Side-chain preferences of a minibinder against a Nostoc DUF4440 protein

The binder covers a surface of the Nostoc DUF4440 domain-containing protein that is built largely from strands, with contributions from helices and loops. Aromatic and aliphatic side chains mix there with polar and charged ones.

The target sequence is: MEITLIEQLEERLRQAMLKNDVSTLEELIANDLVFTTHTGELIDKQTDLEAHRSPIQKLVLLQAQQQRVQLYGNTAVVTVKMEVAGTLEGKAFAGIYRYTRVWASQPQENWQVVAGHVSEVL

The starting minibinder, of 77 residues, is: SAEERSSEAYELAVELMREFEKLPDEDARRIIPGGLSPLGLAKSALRAAERSPNDNEEVRELAREVRRKIAEIERNR

Predicted starting complex, target first:
Amino acid sequence: MEITLIEQLEERLRQAMLKNDVSTLEELIANDLVFTTHTGELIDKQTDLEAHRSPIQKLVLLQAQQQRVQLYGNTAVVTVKMEVAGTLEGKAFAGIYRYTRVWASQPQENWQVVAGHVSEVL
Amino acid sequence: SAEERSSEAYELAVELMREFEKLPDEDARRIIPGGLSPLGLAKSALRAAERSPNDNEEVRELAREVRRKIAEIERNR
């Protein structure tokens, strides 16, 4: 039951990223998010949201593969392989990435992403 | 085919390297949706281009310029 909820939240997150739906991202991401980028830099929630507000960049493909959800009490760990494509200043980029996300149950059973990490799959 | 995918990956890598070379240094760590950055994309593109058995002096010069720019940017963290 909780696994199905986390899978639904992951799908909401994926769609919000594709559509730059900052309102939904604000709901799904914890205020104290810690995210590690593919170059090893730590970013916070505001930095992640601002990336989605920027008019010069967007994702055009996020295709999930090999998604796995593991529950640990009031936390869930998700790993997923993503085929990613997008544009930066009108120019294409693409790659294969693996995301690890940690969801935590907040007050009133409101699950949010509290941590994440992305690495390139070579 | 493997040759078609390799050629497409090479061409994308070259275009990404061209865009990174033009990019102001202060924008290299800008965050792209999904936790990516121009710096990370450039590093991936450089690896992809260097794997290709293409003998193109223009591309080799571009790769040298991109490698130098990456090194400078990372030195200034």

All structures and mutation effects described here are computational predictions, not measurements.

At the start, the binder's first helix lies against target Lys91 to Ala94. The loop that follows reaches target Ile43, Gln57, Tyr99 and His38, among others, and the second helix meets target Phe93 and Glu120. Each design mutates the running best, initially this starting binder, and is compared with it.

The design with S37L and G40L scores far below the start. Binder Ser37, in the loop, originally bonds through its backbone to target His38, while Gly40 in the second helix only grazes target His38 and Thr39. The mutant cannot be placed reliably. Two leucines may crowd this close approach, though their effects cannot be separated.

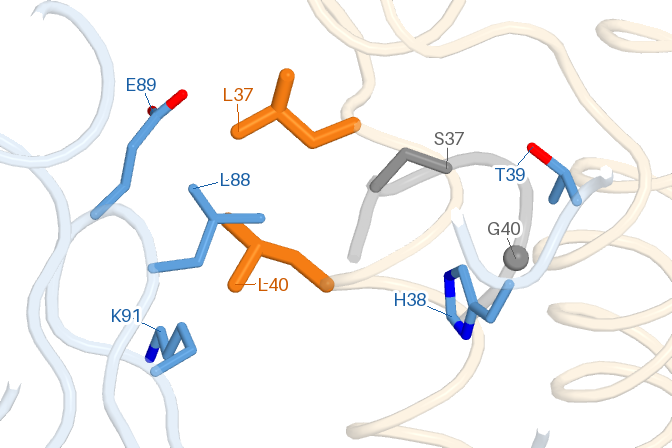
G40L and S37L are overlaid on the earlier pose near target His38 and Thr39, with old side chains gray, new ones orange and target residues blue. The close-ups each come from a single predicted structure, whose polar contacts are dashed; the text counts only contacts that most of the models share.

With L12Y and I31L, predicted affinity falls sharply. In the first helix, Tyr12 keeps leucine's contact with target Ala94 but loses Ala92. In the loop, Leu31 still lies against target Ile43, Thr47 and Ala51, but its backbone hydrogen bond to Gln57 disappears. Since leucine and isoleucine are similarly hydrophobic, shape may matter here.

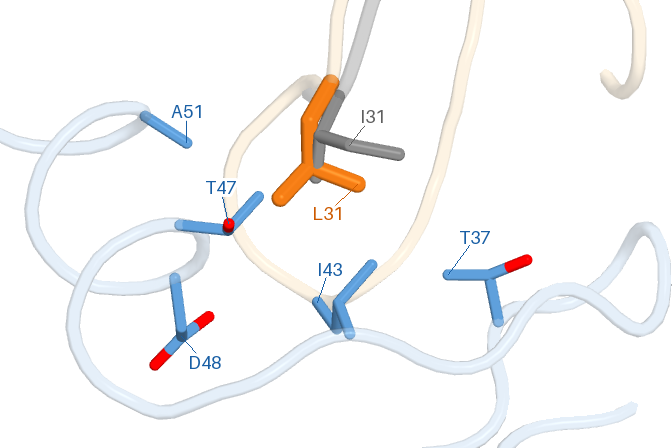
I31L is shown with target Ile43, Thr47 and Ala51.

Together, L12F, E15R, R30N and R77K are expected to hurt greatly. Before mutation, binder Glu15 and Arg77 form salt bridges with target Lys91 and Glu41, respectively, and binder Arg30 touches target Ile56. Arg15 could repel the lysine, but the mutant has no dependable pose with which to check this.

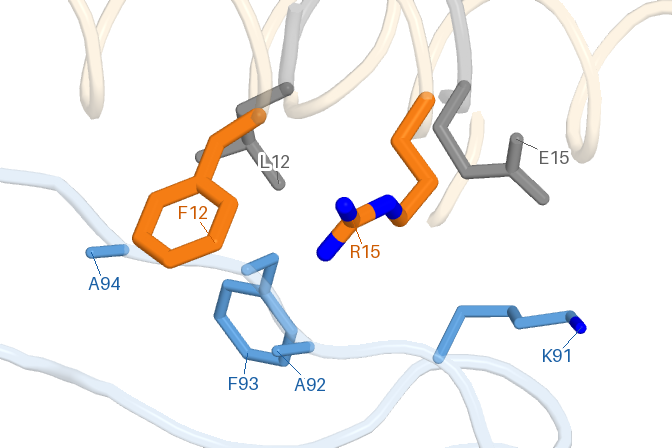
L12F and E15R appear beside target Lys91 to Ala94.

Combining R30E, L36Q, G40F and S44R also scores far below the running best. The mutations replace binder Leu36, which rests against target His38 and Tyr97, and binder Ser44, which hydrogen-bonds to target Glu120. The new arrangement is uncertain; a less hydrophobic position 36 and a bulkier position 40 are both plausible costs.

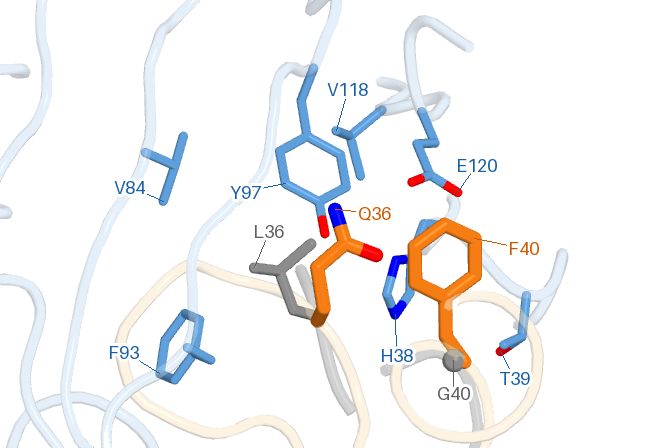
L36Q and G40F are laid onto the earlier pose near target His38, Thr39 and Tyr97.

Predicted affinity falls steeply with E19R and G34I. Binder Glu19 in the first helix originally lies along target Lys91, and the backbone of loop residue Gly34 bonds to target Tyr99. No clear binding mode emerges for the mutant. Arginine would bring like charges together, and a branched residue may restrict a loop conformation that glycine allows.

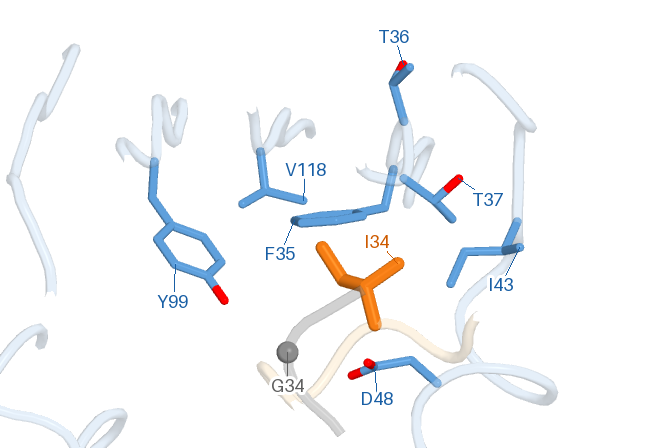
G34I is superposed on the earlier pose among target Phe35, Thr37 and Tyr99.

The set E19D, L36R, G40A and L41F is expected to hurt badly. Binder Leu36 and Leu41 together cover the rings of target His38, Phe93 and Tyr97. A charged arginine or a larger phenylalanine may fit that patch poorly, but the mutant's position is too uncertain to assign a cause.

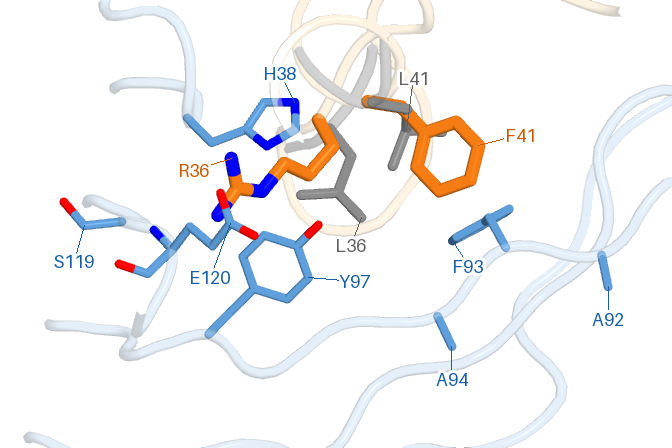
L36R and L41F are mapped onto the earlier pose with target His38, Phe93 and Tyr97.

A design carrying L12M and I31F scores far below the running best. Met12 adds target Phe93 to leucine's contacts. Phe31 keeps the backbone bond to target Gln57 and trades Ala51 for Thr37 and Glu41, while binder Arg30 leaves target Ile56. The ring may displace the loop, although these contacts do not clearly explain so large a loss.

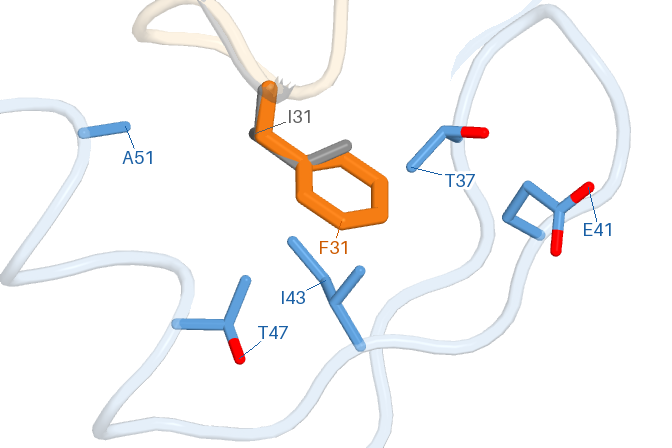
I31F is drawn among target Thr37, Glu41, Ile43 and Thr47.

R29K with I32F brings a large fall in predicted affinity. Lys29 fails to keep arginine's salt bridge to target Glu41, despite having the same charge. Where Ile32 touched target Phe93, Phe32 meets Ile56, Gln57 and Leu88. Neighbouring binder Ile31 loses both target Ala51 and its bond to Gln57, suggesting that the loop is seated differently.

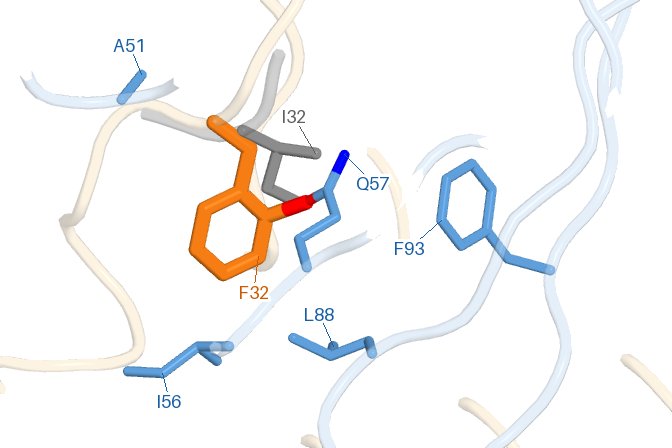
I32F is shown with target Ile56, Gln57, Leu88 and Phe93.

The combination L12Y, E15D, R29D and G35F scores below the running best. Tyr12 retains only target Ala92, and the aspartates give up the salt bridges to target Lys91 and Glu41. Binder Gly35 bonded backbone to backbone with target His38; Phe35 instead lies against target Leu33, Phe35, Ile43 and Asp48. The bond from binder Ile31 to target Gln57 also goes. The new packing apparently does not repay the lost polar interactions.

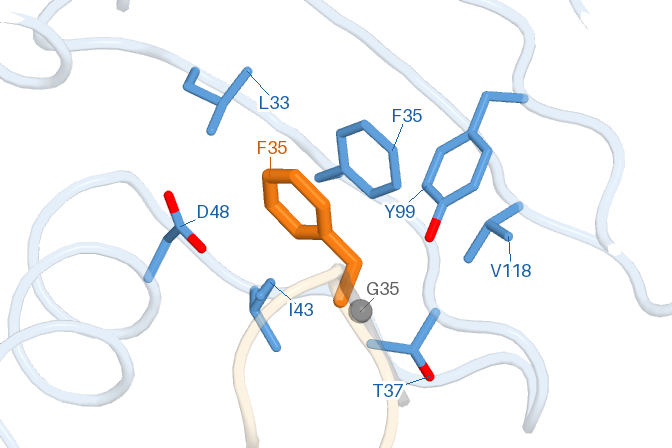
G35F appears with target Leu33, Phe35, Ile43 and Asp48.

Pairing E19Q with L36V is expected to hurt severely. The original residues contact target Lys91 and the His38 and Tyr97 pair, respectively, and their replacements yield no trustworthy complex. Valine may be too short to fill leucine's place, but this design does not isolate it.

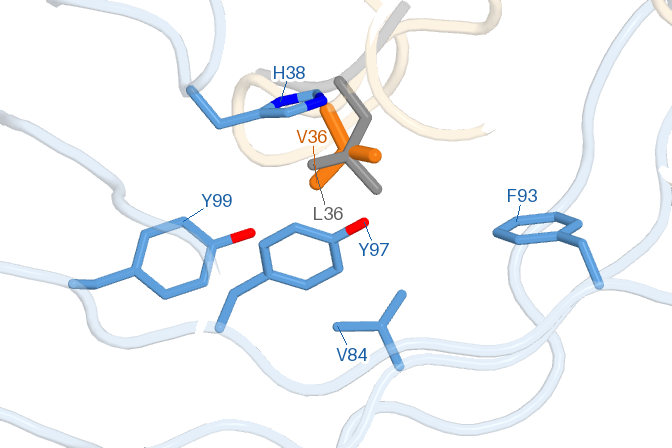
L36V is shown near target His38, Phe93 and Tyr97.

With G34Q and R77Y, the design scores far below the running best. Gln34 preserves the backbone bond to target Tyr99, adds a side-chain bond to it, and reaches Met17, Leu59 and Leu62. At the binder's terminus, Tyr77 touches target Glu41 but cannot form arginine's salt bridge. That loss, or the cost of placing an amide among hydrophobic residues, may outweigh the gains.

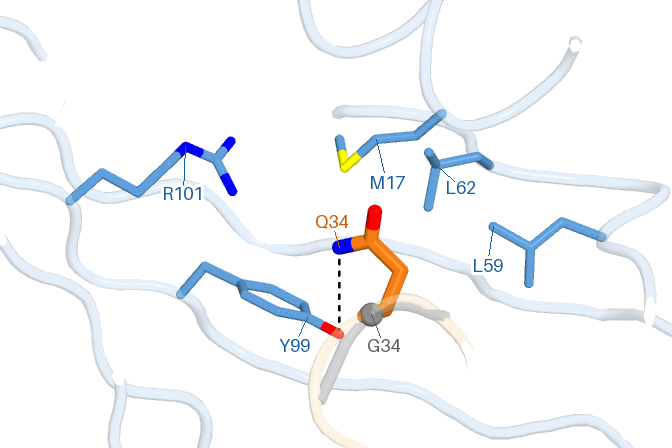
G34Q is drawn with target Met17, Leu59, Leu62 and Tyr99.

With E15G and E19Q, predicted affinity rises. Gly15 gives up the salt bridge to target Lys91, whereas Gln19 stays against that lysine and gains a hydrogen bond to the backbone of target Leu88. Unlike glutamate, glutamine can donate a hydrogen bond, which may contribute. E19Q is evidently tolerable here, casting more suspicion on L36V in the earlier pair. Both mutations enter the running best.

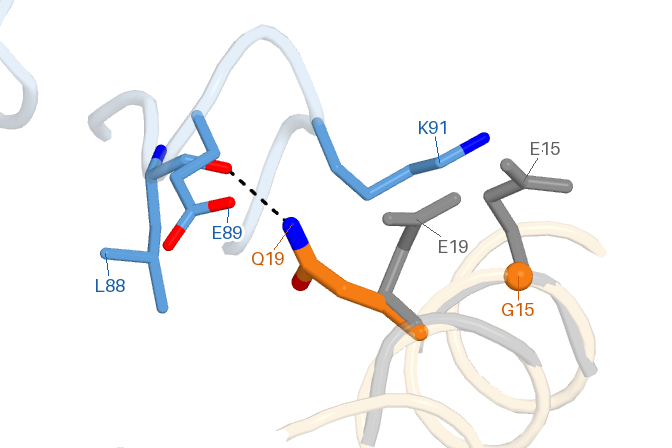
E19Q and E15G are shown beside target Leu88, Glu89 and Lys91.

On this background, R30H, P33M, L36N and L41R are expected to hurt greatly. Binder Arg30 now has a salt bridge to target Glu89, and binder Pro33 nestles among target Ala51, His52, Gln57 and Leu59. The mutations remove both residues and put polar groups in place of the leucines facing target Tyr97 and Phe93. Any of these could matter, as the resulting pose is unresolved.

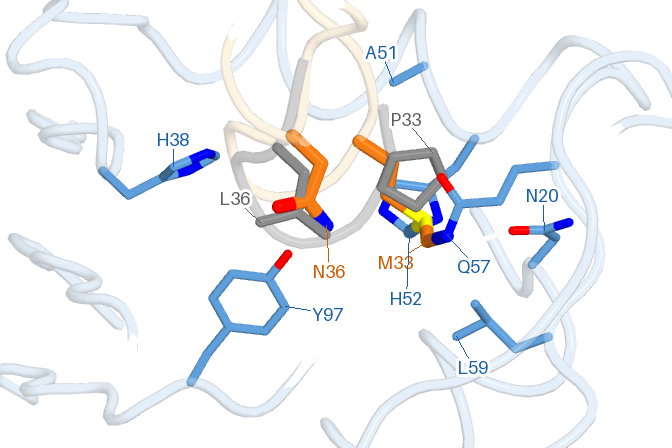
L36N and P33M appear with target His38, His52, Gln57 and Tyr97.

The S37A and S44N design scores below the running best. Ala37 keeps the backbone bond to target His38 but lacks a hydroxyl. Asn44 exchanges serine's hydrogen bond to target Glu120 for one to Tyr97, while still touching the glutamate. A small hydroxyl-bearing residue may be preferable at either position.

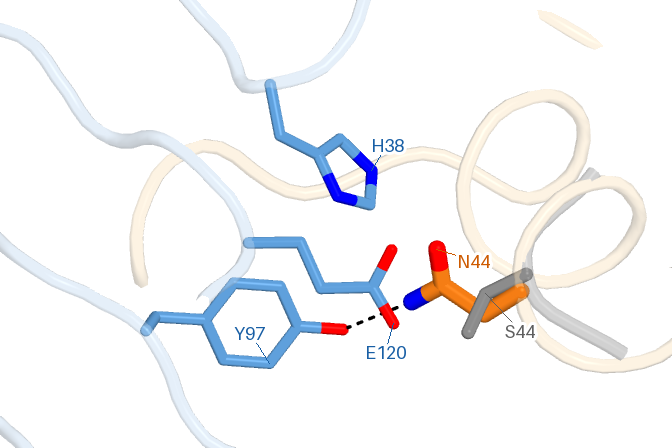
S44N is shown with target His38, Tyr97 and Glu120.

Predicted affinity falls markedly under R30I, P33Y, G34L and L36W. Isoleucine cannot keep the salt bridge to target Glu89, and the other mutations enlarge loop residues already fitted against target His52, Tyr99 and Tyr97. Crowding is a reasonable inference, though the mutant has no reliable placement.

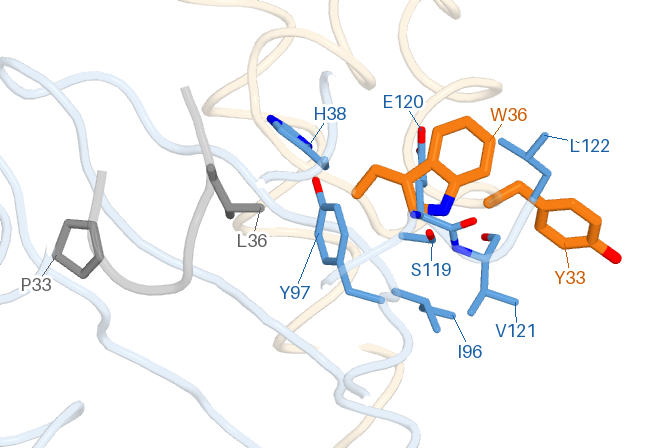
P33Y and L36W are overlaid on the earlier pose, with target His38, Tyr97 and Glu120.

The Q19L and S37T design scores above the running best. Leu19 gives up glutamine's hydrogen bond and settles against target Leu88, Glu89 and Lys91, whose aliphatic portions plausibly suit it. Binder Thr37 retains the backbone bond to target His38, adds a hydrogen bond to target Thr39 and touches the target's own Thr37. Threonine offers both a hydroxyl and a methyl to this mixed surface. Either mutation may be responsible, and both are kept.

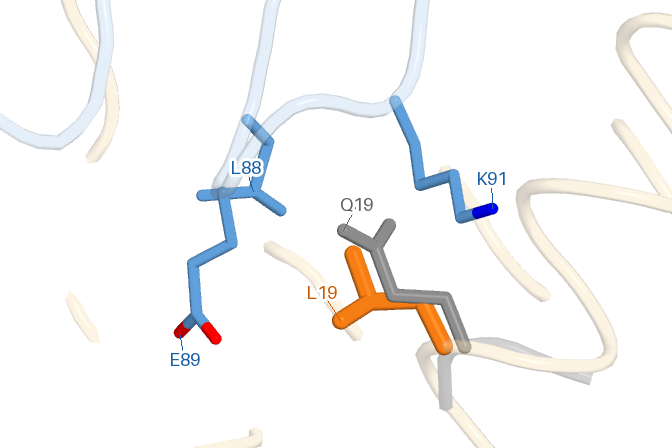
Q19L is drawn against target Leu88, Glu89 and Lys91.

Adding L16Y and G40Y is expected to hurt heavily. Binder Leu16 in the first helix rests on target Phe93, and binder Gly40 lies close to target His38 and Thr39. The tyrosines' contacts cannot be established, but lack of room would be consistent with the other designs that replace Gly40.

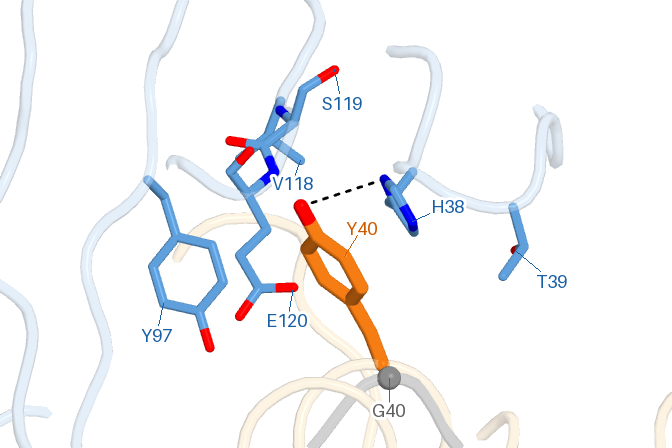
G40Y is shown near target His38, Thr39 and Tyr97.

With L12E, L16I, I31P and D55L, predicted affinity rises. Glu12 maintains the contact with target Ala92, and Ile16 extends from target Phe93 to Lys91 and Ala92. Pro31 loses target Ala51 but keeps Ile43, Thr47 and the backbone bond to Gln57; its ring may steady the loop. Position 55 has no stable contact before or after. The gain comes even though binder Arg30 loses its salt bridge to target Glu89 and binder Ile32 leaves target Phe93. No mutation can be credited alone, and all four are carried forward.

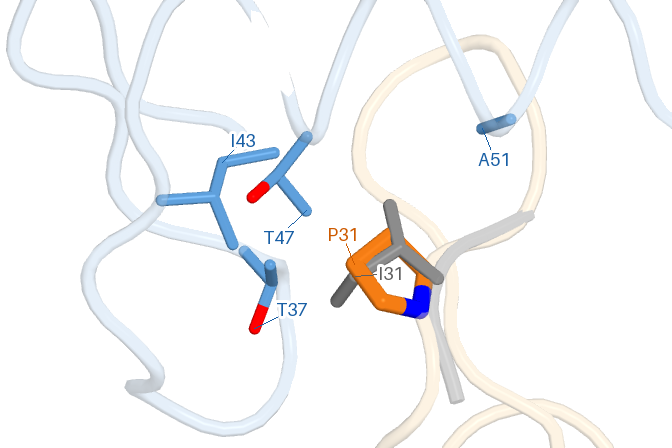
I31P appears with target Thr37, Ile43, Thr47 and Ala51.

This design is the best overall, scoring far above the start with a confidently predicted interface. It carries L12E, E15G, L16I, E19L, I31P, S37T and D55L, and its sequence is: SAEERSSEAYEEAVGIMRLFEKLPDEDARRPIPGGLTPLGLAKSALRAAERSPNLNEEVRELAREVRRKIAEIERNR

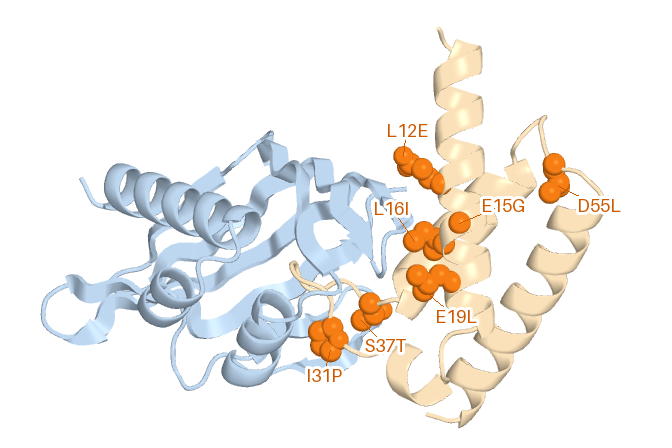
The final complex shows the target in pale blue and the binder in pale orange, with side chains that differ from the start as orange spheres.

The predictions favor a binder whose loop carries the centre of the interface, with backbone hydrogen bonds from Pro31 to target Gln57, from Gly34 to target Tyr99, and from Gly35 and Thr37 to target His38. Compact residues appear to suit this loop: proline at 31 and 33, glycine at 34 and 35, and threonine at 37. Around these, the predictions favor medium-sized aliphatic side chains, with binder Ile16, Leu36 and Leu41 against target Phe93, and binder Leu19 and Ile32 against target Leu88. The target's acidic residues take polar partners, binder Arg29 for Glu41 and binder Ser44 and Arg47 for Glu120, while salt bridges to target Lys91 and Glu89 seem dispensable.

The same predictions argue against enlarging binder Gly34, Gly35 or Gly40, replacing Leu36, introducing aromatic rings into the central loop, or giving up the bond to target Gln57 or the salt bridge from binder Arg29. Because every design changes several residues, these preferences rest on patterns across designs, in which preserving the loop's fit appears to matter more than adding contacts.